Researcher: The target is a DUF4148 domain-containing protein from Stenotrophomonas.

Target sequence: MRNINMRYFMTKLVITSALLIGSGSAVAQGGGAAQFGALGGTHAGNALACGATPEQAAKLRASHKAQAKTVFGAEAGFDQAYDTAEAQTQKKITDAWKKGQYKPTSEVCSELMKQVRS

Starting minibinder: ATPEEVERFVREVADEAAEEIRRTGMAGLVAWRSFLRMRDVFTKRMGLTPEQQAKAIGRFRELLEQRLA

This is the structural model for those sequences.
Amino acid sequence: MRNINMRYFMTKLVITSALLIGSGSAVAQGGGAAQFGALGGTHAGNALACGATPEQAAKLRASHKAQAKTVFGAEAGFDQAYDTAEAQTQKKITDAWKKGQYKPTSEVCSELMKQVRS
Amino acid sequence: ATPEEVERFVREVADEAAEEIRRTGMAGLVAWRSFLRMRDVFTKRMGLTPEQQAKAIGRFRELLEQRLA
Repeated sequence: MRNINMRYFMTKLVITSALLIGSGSAVAQGGGAAQFGALGGTHAGNALACGATPEQAAKLRASHKAQAKTVFGAEAGFDQAYDTAEAQTQKKITDAWKKGQYKPTSEVCSELMKQVRS
Repeated sequence: ATPEEVERFVREVADEAAEEIRRTGMAGLVAWRSFLRMRDVFTKRMGLTPEQQAKAIGRFRELLEQRLA
């Protein structure tokens, strides 16, 4: 019961972080800079927890940002909104992992490590 | 592409993403793959500008949240 609730809470927390960071009307109006920054930070944090090097995580972050920028790059303040959300979310994931409160599944690690190697 | 065609496609992607998230728990990876799929279709087949894509992806987020609530 408690383990099921913790997994549900962590799944909900990740979805909330990735999808609701821009819940403020002004941030949401310009598109998804903060939202996609949170996604990029989630993936980089998970990759580090999966054993990726800091250099591999940095490459993954740069790739995610470049792809998001093709859609959201004209948004005023895109770089700052993206980078802020990315950093906050990566730290949240890695802090939870270091405390033993979160661990990515082997399936998540497999998918992310494919991306860092390619 | 018409707004109606875009809405129909976005709803389809959101439905598929929600189902996969419920089955696998991989919310971030599924959402990211959905984004890449939508961007590709919007650019290559629907001719949407980045601004139109940003709006449609915002709609995807709303729909996904509703389906996962």

Modeller: All structures and binding changes here are computed predictions, not laboratory measurements.

Researcher: The backbone of binder G28 hydrogen-bonds to target H43. Say whether G28S raises predicted binding.

Modeller: It doesn't; it lowers it sharply. Serine adds a hydrogen bond to H43 and touches target V14 and T42, but the binder shifts, and its L29 and F35 lose contacts. The added bulk may disturb this design's seating.

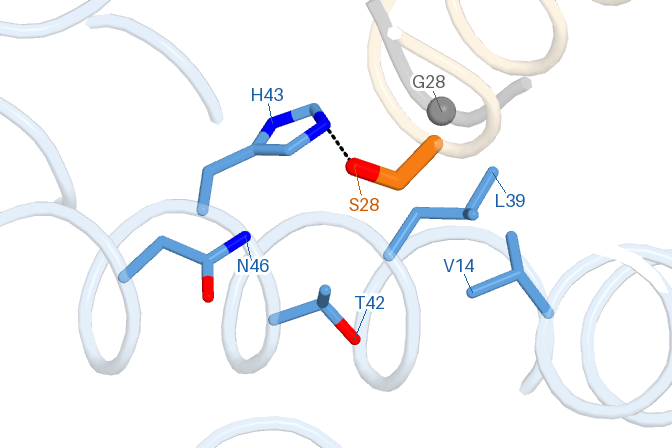
G28S near target T42 and H43, with the old side chain gray, the new orange and target residues blue. Throughout, dashed lines are the polar contacts of just the one model drawn; only those that persist from model to model count as bonds in the text.

Researcher: Binder W32 lies against target F36, L39, H43, H64 and Q67. Tell me what W32Q does to affinity.

Modeller: It greatly lowers predicted affinity, leaving no reliable bound arrangement. Glutamine probably cannot fill the space the large indole ring occupies.

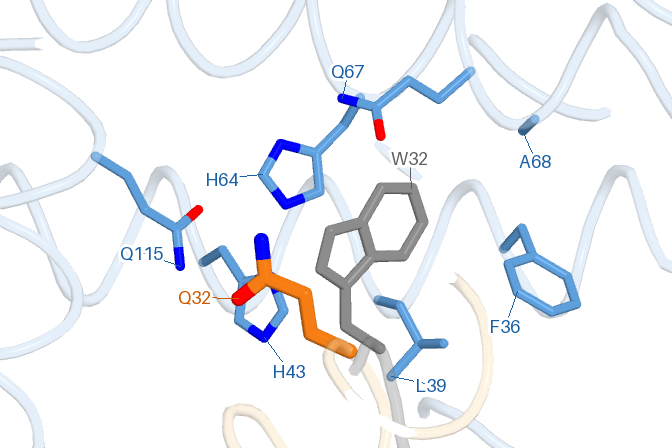
W32Q overlaid on the earlier pose, among target F36, L39, H43 and H64.

Researcher: Binder A54, in helix 3, touches target F72. How does binding shift, if at all, with A54P?

Modeller: Predicted binding shifts upward, and this becomes the working design. Proline reaches target V71 as well as F72, and covering that nonpolar pair may outweigh contacts lost elsewhere.

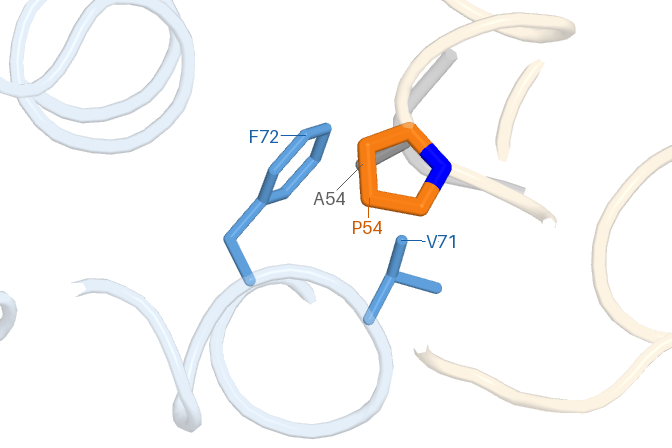
A54P beside target V71 and F72.

Researcher: Binder loop residue M26 rests on target E107 and V108. Say whether M26D raises binding.

Modeller: It doesn't; modelled binding falls. Aspartate keeps the V108 contact but brings a negative charge near E107, which likely repels it.

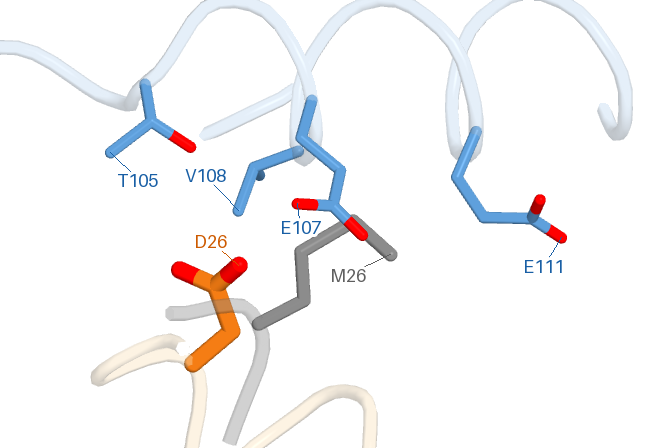
M26D beside target E107 and V108.

Researcher: Binder R33 has no stable target contact, I57 touches target F36 and F72, and R61 hydrogen-bonds to target Q35. What does R33G/I57V/R61P do to affinity?

Modeller: Predicted affinity drops steeply. V57 adds target V71, P61 loses the hydrogen bond, and the binder shifts. Glycine and proline may destabilize their helices, though no replacement can be blamed individually.

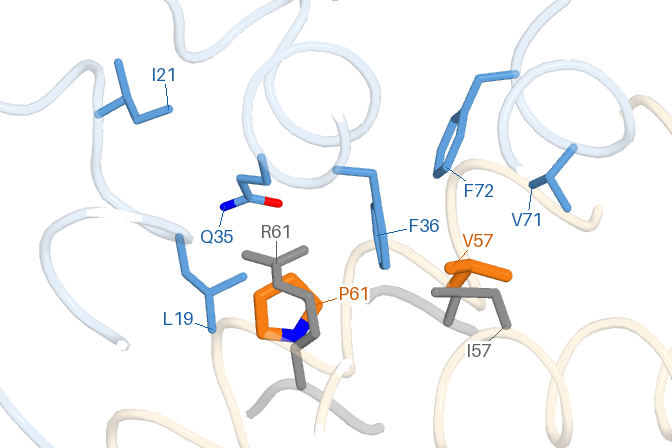
I57V and R61P near target Q35, F36, V71 and F72.

Researcher: Binder A27 has no lasting target contact in the working design. How does binding shift with A27H?

Modeller: It doesn't shift appreciably in the prediction, so A27 stays. Histidine reaches target T11, apparently to little benefit.

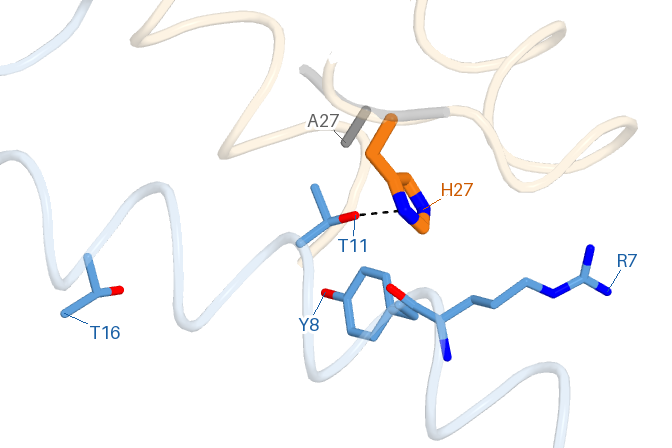
A27H near target Y8 and T11.

Researcher: Back to binder R33, in helix 2, which has no regular partner on the target. Say whether R33M raises binding.

Modeller: It doesn't; predicted binding is far weaker, with no dependable placement on the target. Contacts don't explain this, though arginine might support the binder's own fold.

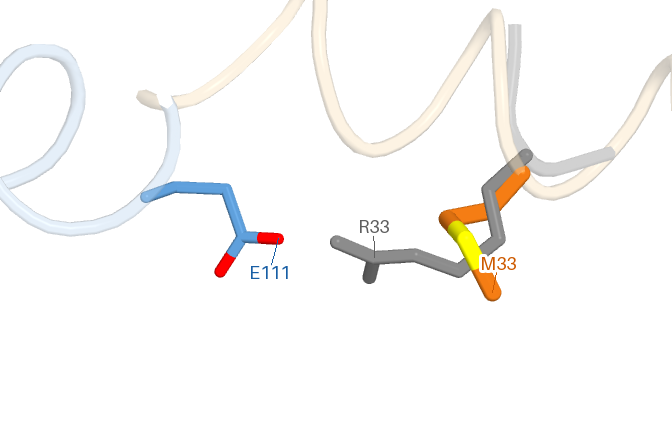
R33M overlaid on the earlier pose, near target E111.

Researcher: Binder R61, in helix 3, touches and hydrogen-bonds to target Q35. Tell me what R61L does to affinity.

Modeller: It raises predicted affinity and joins A54P in the working design. Leucine gives up the hydrogen bond but lies against target Q35 and F36, while binder E65 reaches target L19. A nonpolar side chain probably suits the neighbouring aromatic ring.

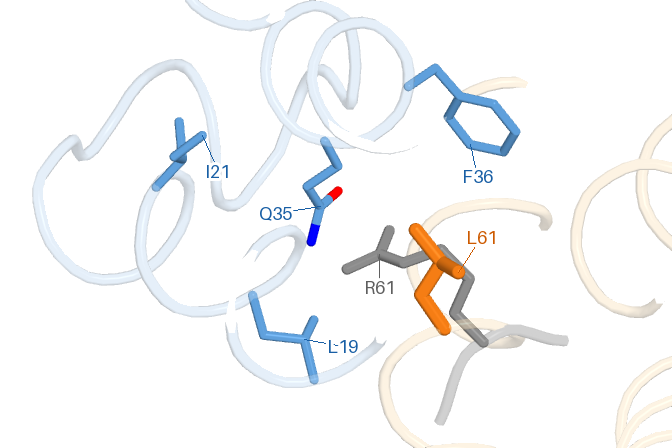
R61L beside target L19, Q35 and F36.

Researcher: Binder G28 and A31 only graze the target, including L39, while W32 nestles among target F36, L39, H43, H64 and A68 and hydrogen-bonds to Q67. How does binding shift with G28S/A31R/W32L?

Modeller: Far downward, as modelled. The binder sits differently, with L32 against target H43 and N46, and S28 and R31 making only glancing contact. Losing tryptophan is a plausible cause, given W32Q, but this variant doesn't isolate it.

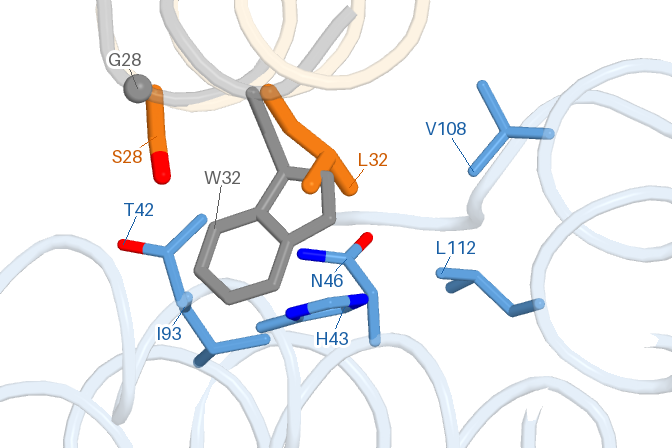
W32L and G28S near target T42, H43 and N46, with the old binder overlaid on the new pose.

Researcher: Binder R23 brushes target R7, L29 sits among target H43, V108, E111 and L112, and L36 touches target Q67. Say whether R23K/L29H/L36Y raises binding.

Modeller: It doesn't; computed binding falls sharply. K23 brushes target Y8 and Y36 still meets Q67, but H29 trades leucine's packing for a hydrogen bond to target Q115. That trade may be costly, although the three effects can't be separated.

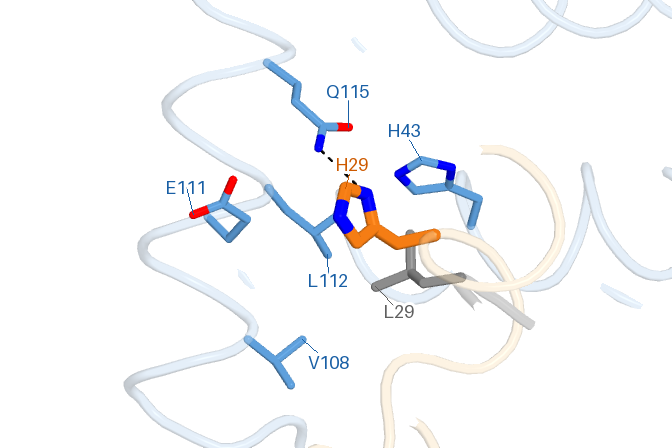
L29H among target H43, V108, E111, L112 and Q115.

Researcher: Binder P54 covers target V71 and F72. What does P54W do to affinity?

Modeller: It greatly lowers expected affinity. Tryptophan keeps both contacts and adds target E75, so contacts alone don't explain the drop. The ring may be too bulky here.

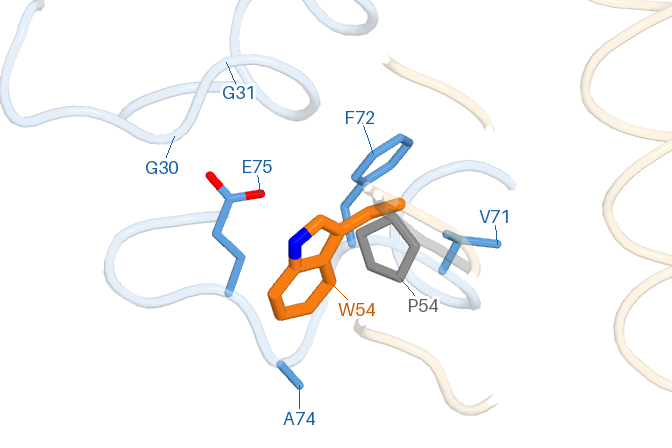
P54W beside target V71, F72 and E75.

Researcher: Binder R39 hydrogen-bonds to target T70 and leans on V71. Can you tell me how binding shifts with R39G?

Modeller: Steeply downward in the prediction. The hydrogen bond disappears, and binder F35 moves from target Q67, A68 and V71 toward Q35 and L39. Arginine likely holds this part of helix 2 in place, whereas glycine may loosen it.

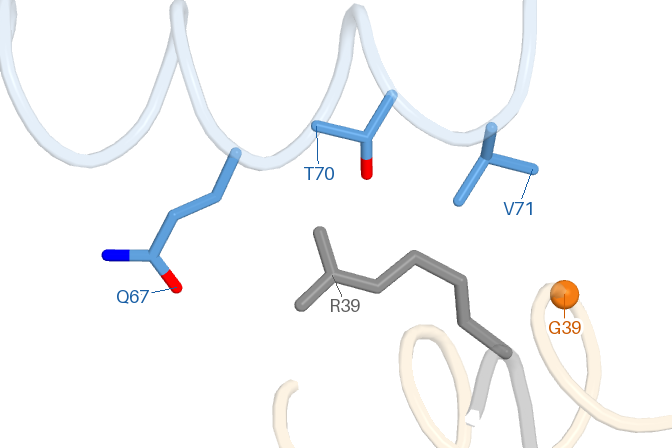
R39G near target Q67, T70 and V71.

Researcher: Binder T24 and G25 skim target R7, G25 also skims T11, and P54 contacts target V71 and F72. Say whether T24S/G25P/P54A raises binding.

Modeller: It doesn't; predicted binding declines. S24 has no stable contact, P25 grazes target V108, and A54 loses V71. Either that loss or a stiffened loop could be responsible.

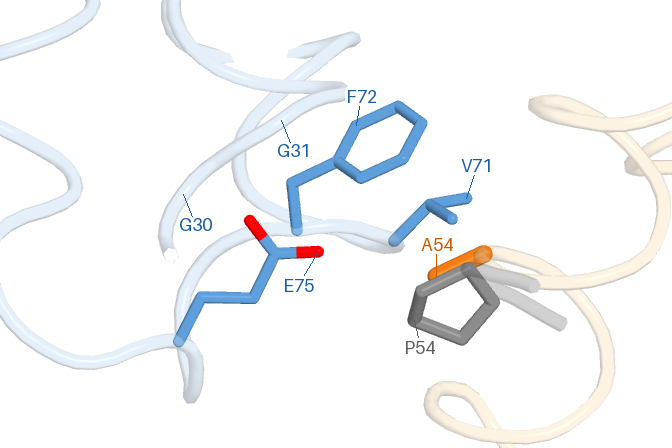
P54A beside target V71 and F72.

Researcher: Binder I21 and L68 lightly touch the target around T11, while F35 contacts target F36, Q67, A68, V71 and F72. Tell me what I21A/F35V/L68F does to affinity.

Modeller: Modelled affinity falls a long way. A21 has no lasting contact, F68 gains target Y8 and T11, and V35 retains only F36. Losing the central aromatic ring may outweigh the peripheral gains, though it isn't tested alone.

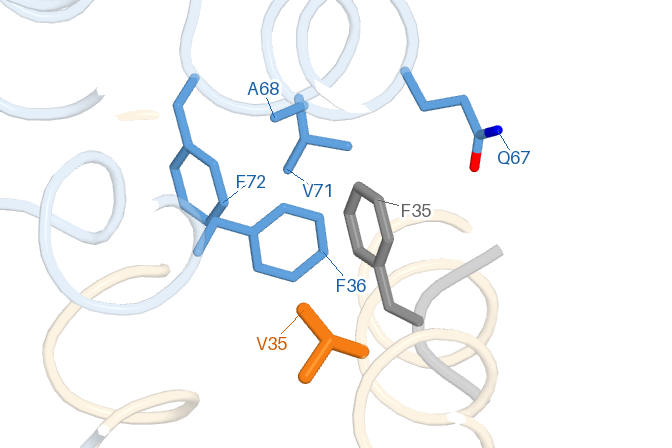
F35V among target F36, Q67, A68, V71 and F72.

Researcher: Binder G28 grazes target V14, L39 and H43, A31 grazes L39, and P54 rests on target V71 and F72. How does binding shift with G28S/A31R/P54A?

Modeller: Predicted binding shifts upward, and all three enter the working design. S28 meets target T42 and hydrogen-bonds to H43 through backbone and side chain, while R31 lies against L39. A54 loses V71, but binder P50 picks it up. Each replacement also appears in a poorer variant, so the benefit seems to depend on context, perhaps on serine having R31 and W32 nearby.

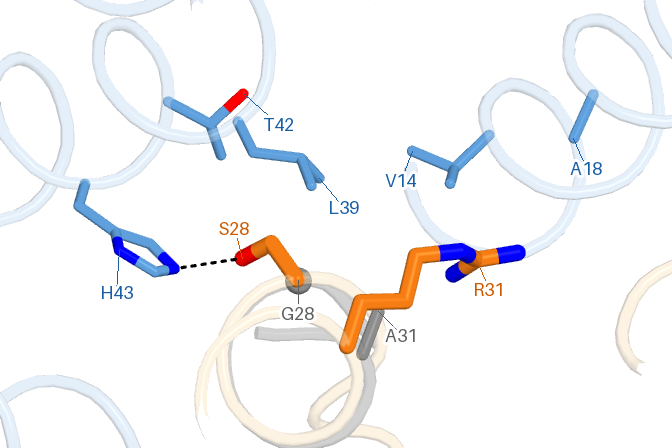
G28S and A31R near target L39, T42 and H43.

Researcher: Binder E62, in helix 3, makes no consistent target contact. Say whether E62T raises binding.

Modeller: It doesn't; predicted binding is about flat, so E62 stays. Binder L61 gains contact with target F36, but threonine itself finds no partner, which may explain the indifference.

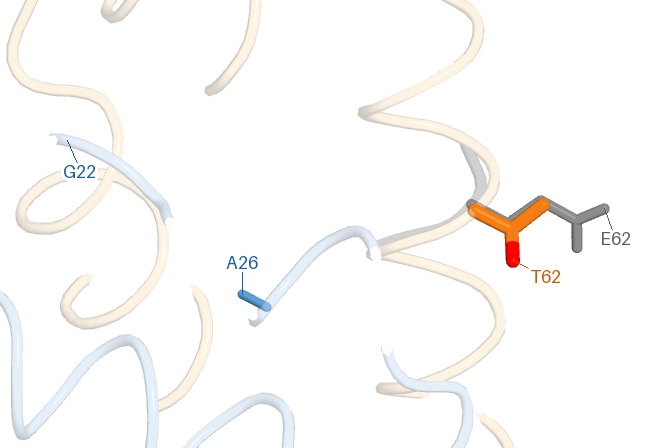
E62T with target G22 and A26.

Researcher: Which design is best overall?

Modeller: The one carrying G28S/A31R/R61L, with position 54 back to alanine. Its interface is confidently modelled, and its predicted binding is far better than the start's.

Final sequence: ATPEEVERFVREVADEAAEEIRRTGMASLVRWRSFLRMRDVFTKRMGLTPEQQAKAIGRFLELLEQRLA

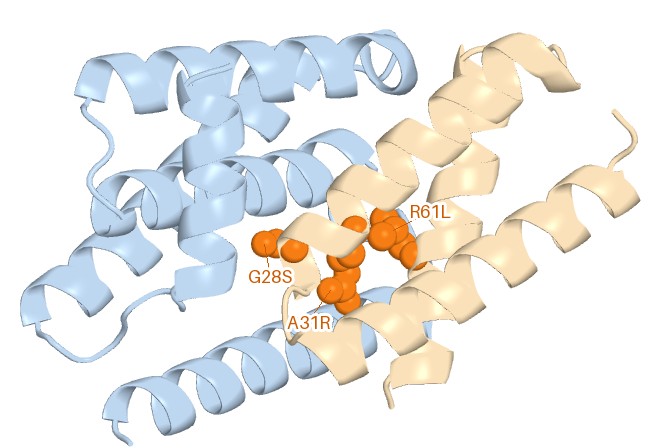
The final complex, with the target pale blue, the binder pale orange and the G28S/A31R/R61L side chains as orange spheres.

Researcher: What does this target want from a binder?

Modeller: The predictions favor an interface carried by helix 2: leucine at 29 against target V108 and L112, tryptophan at 32 and phenylalanine at 35 around target F36, and arginine at 39 bonding to target T70. Serine at 28, bonding to target H43, is favored alongside R31 and W32, but not as a lone replacement. In helix 3, they favor compact alanine or proline at 54 and nonpolar side chains at 57 and 61, near target F36, V71 and F72.

They disfavor negative charge at 26, great bulk at 54, shrinking 32 or 39, and replacing R33 despite its lack of stable contacts. Combined variants also suggest avoiding a polar residue at 29 or a small one at 35.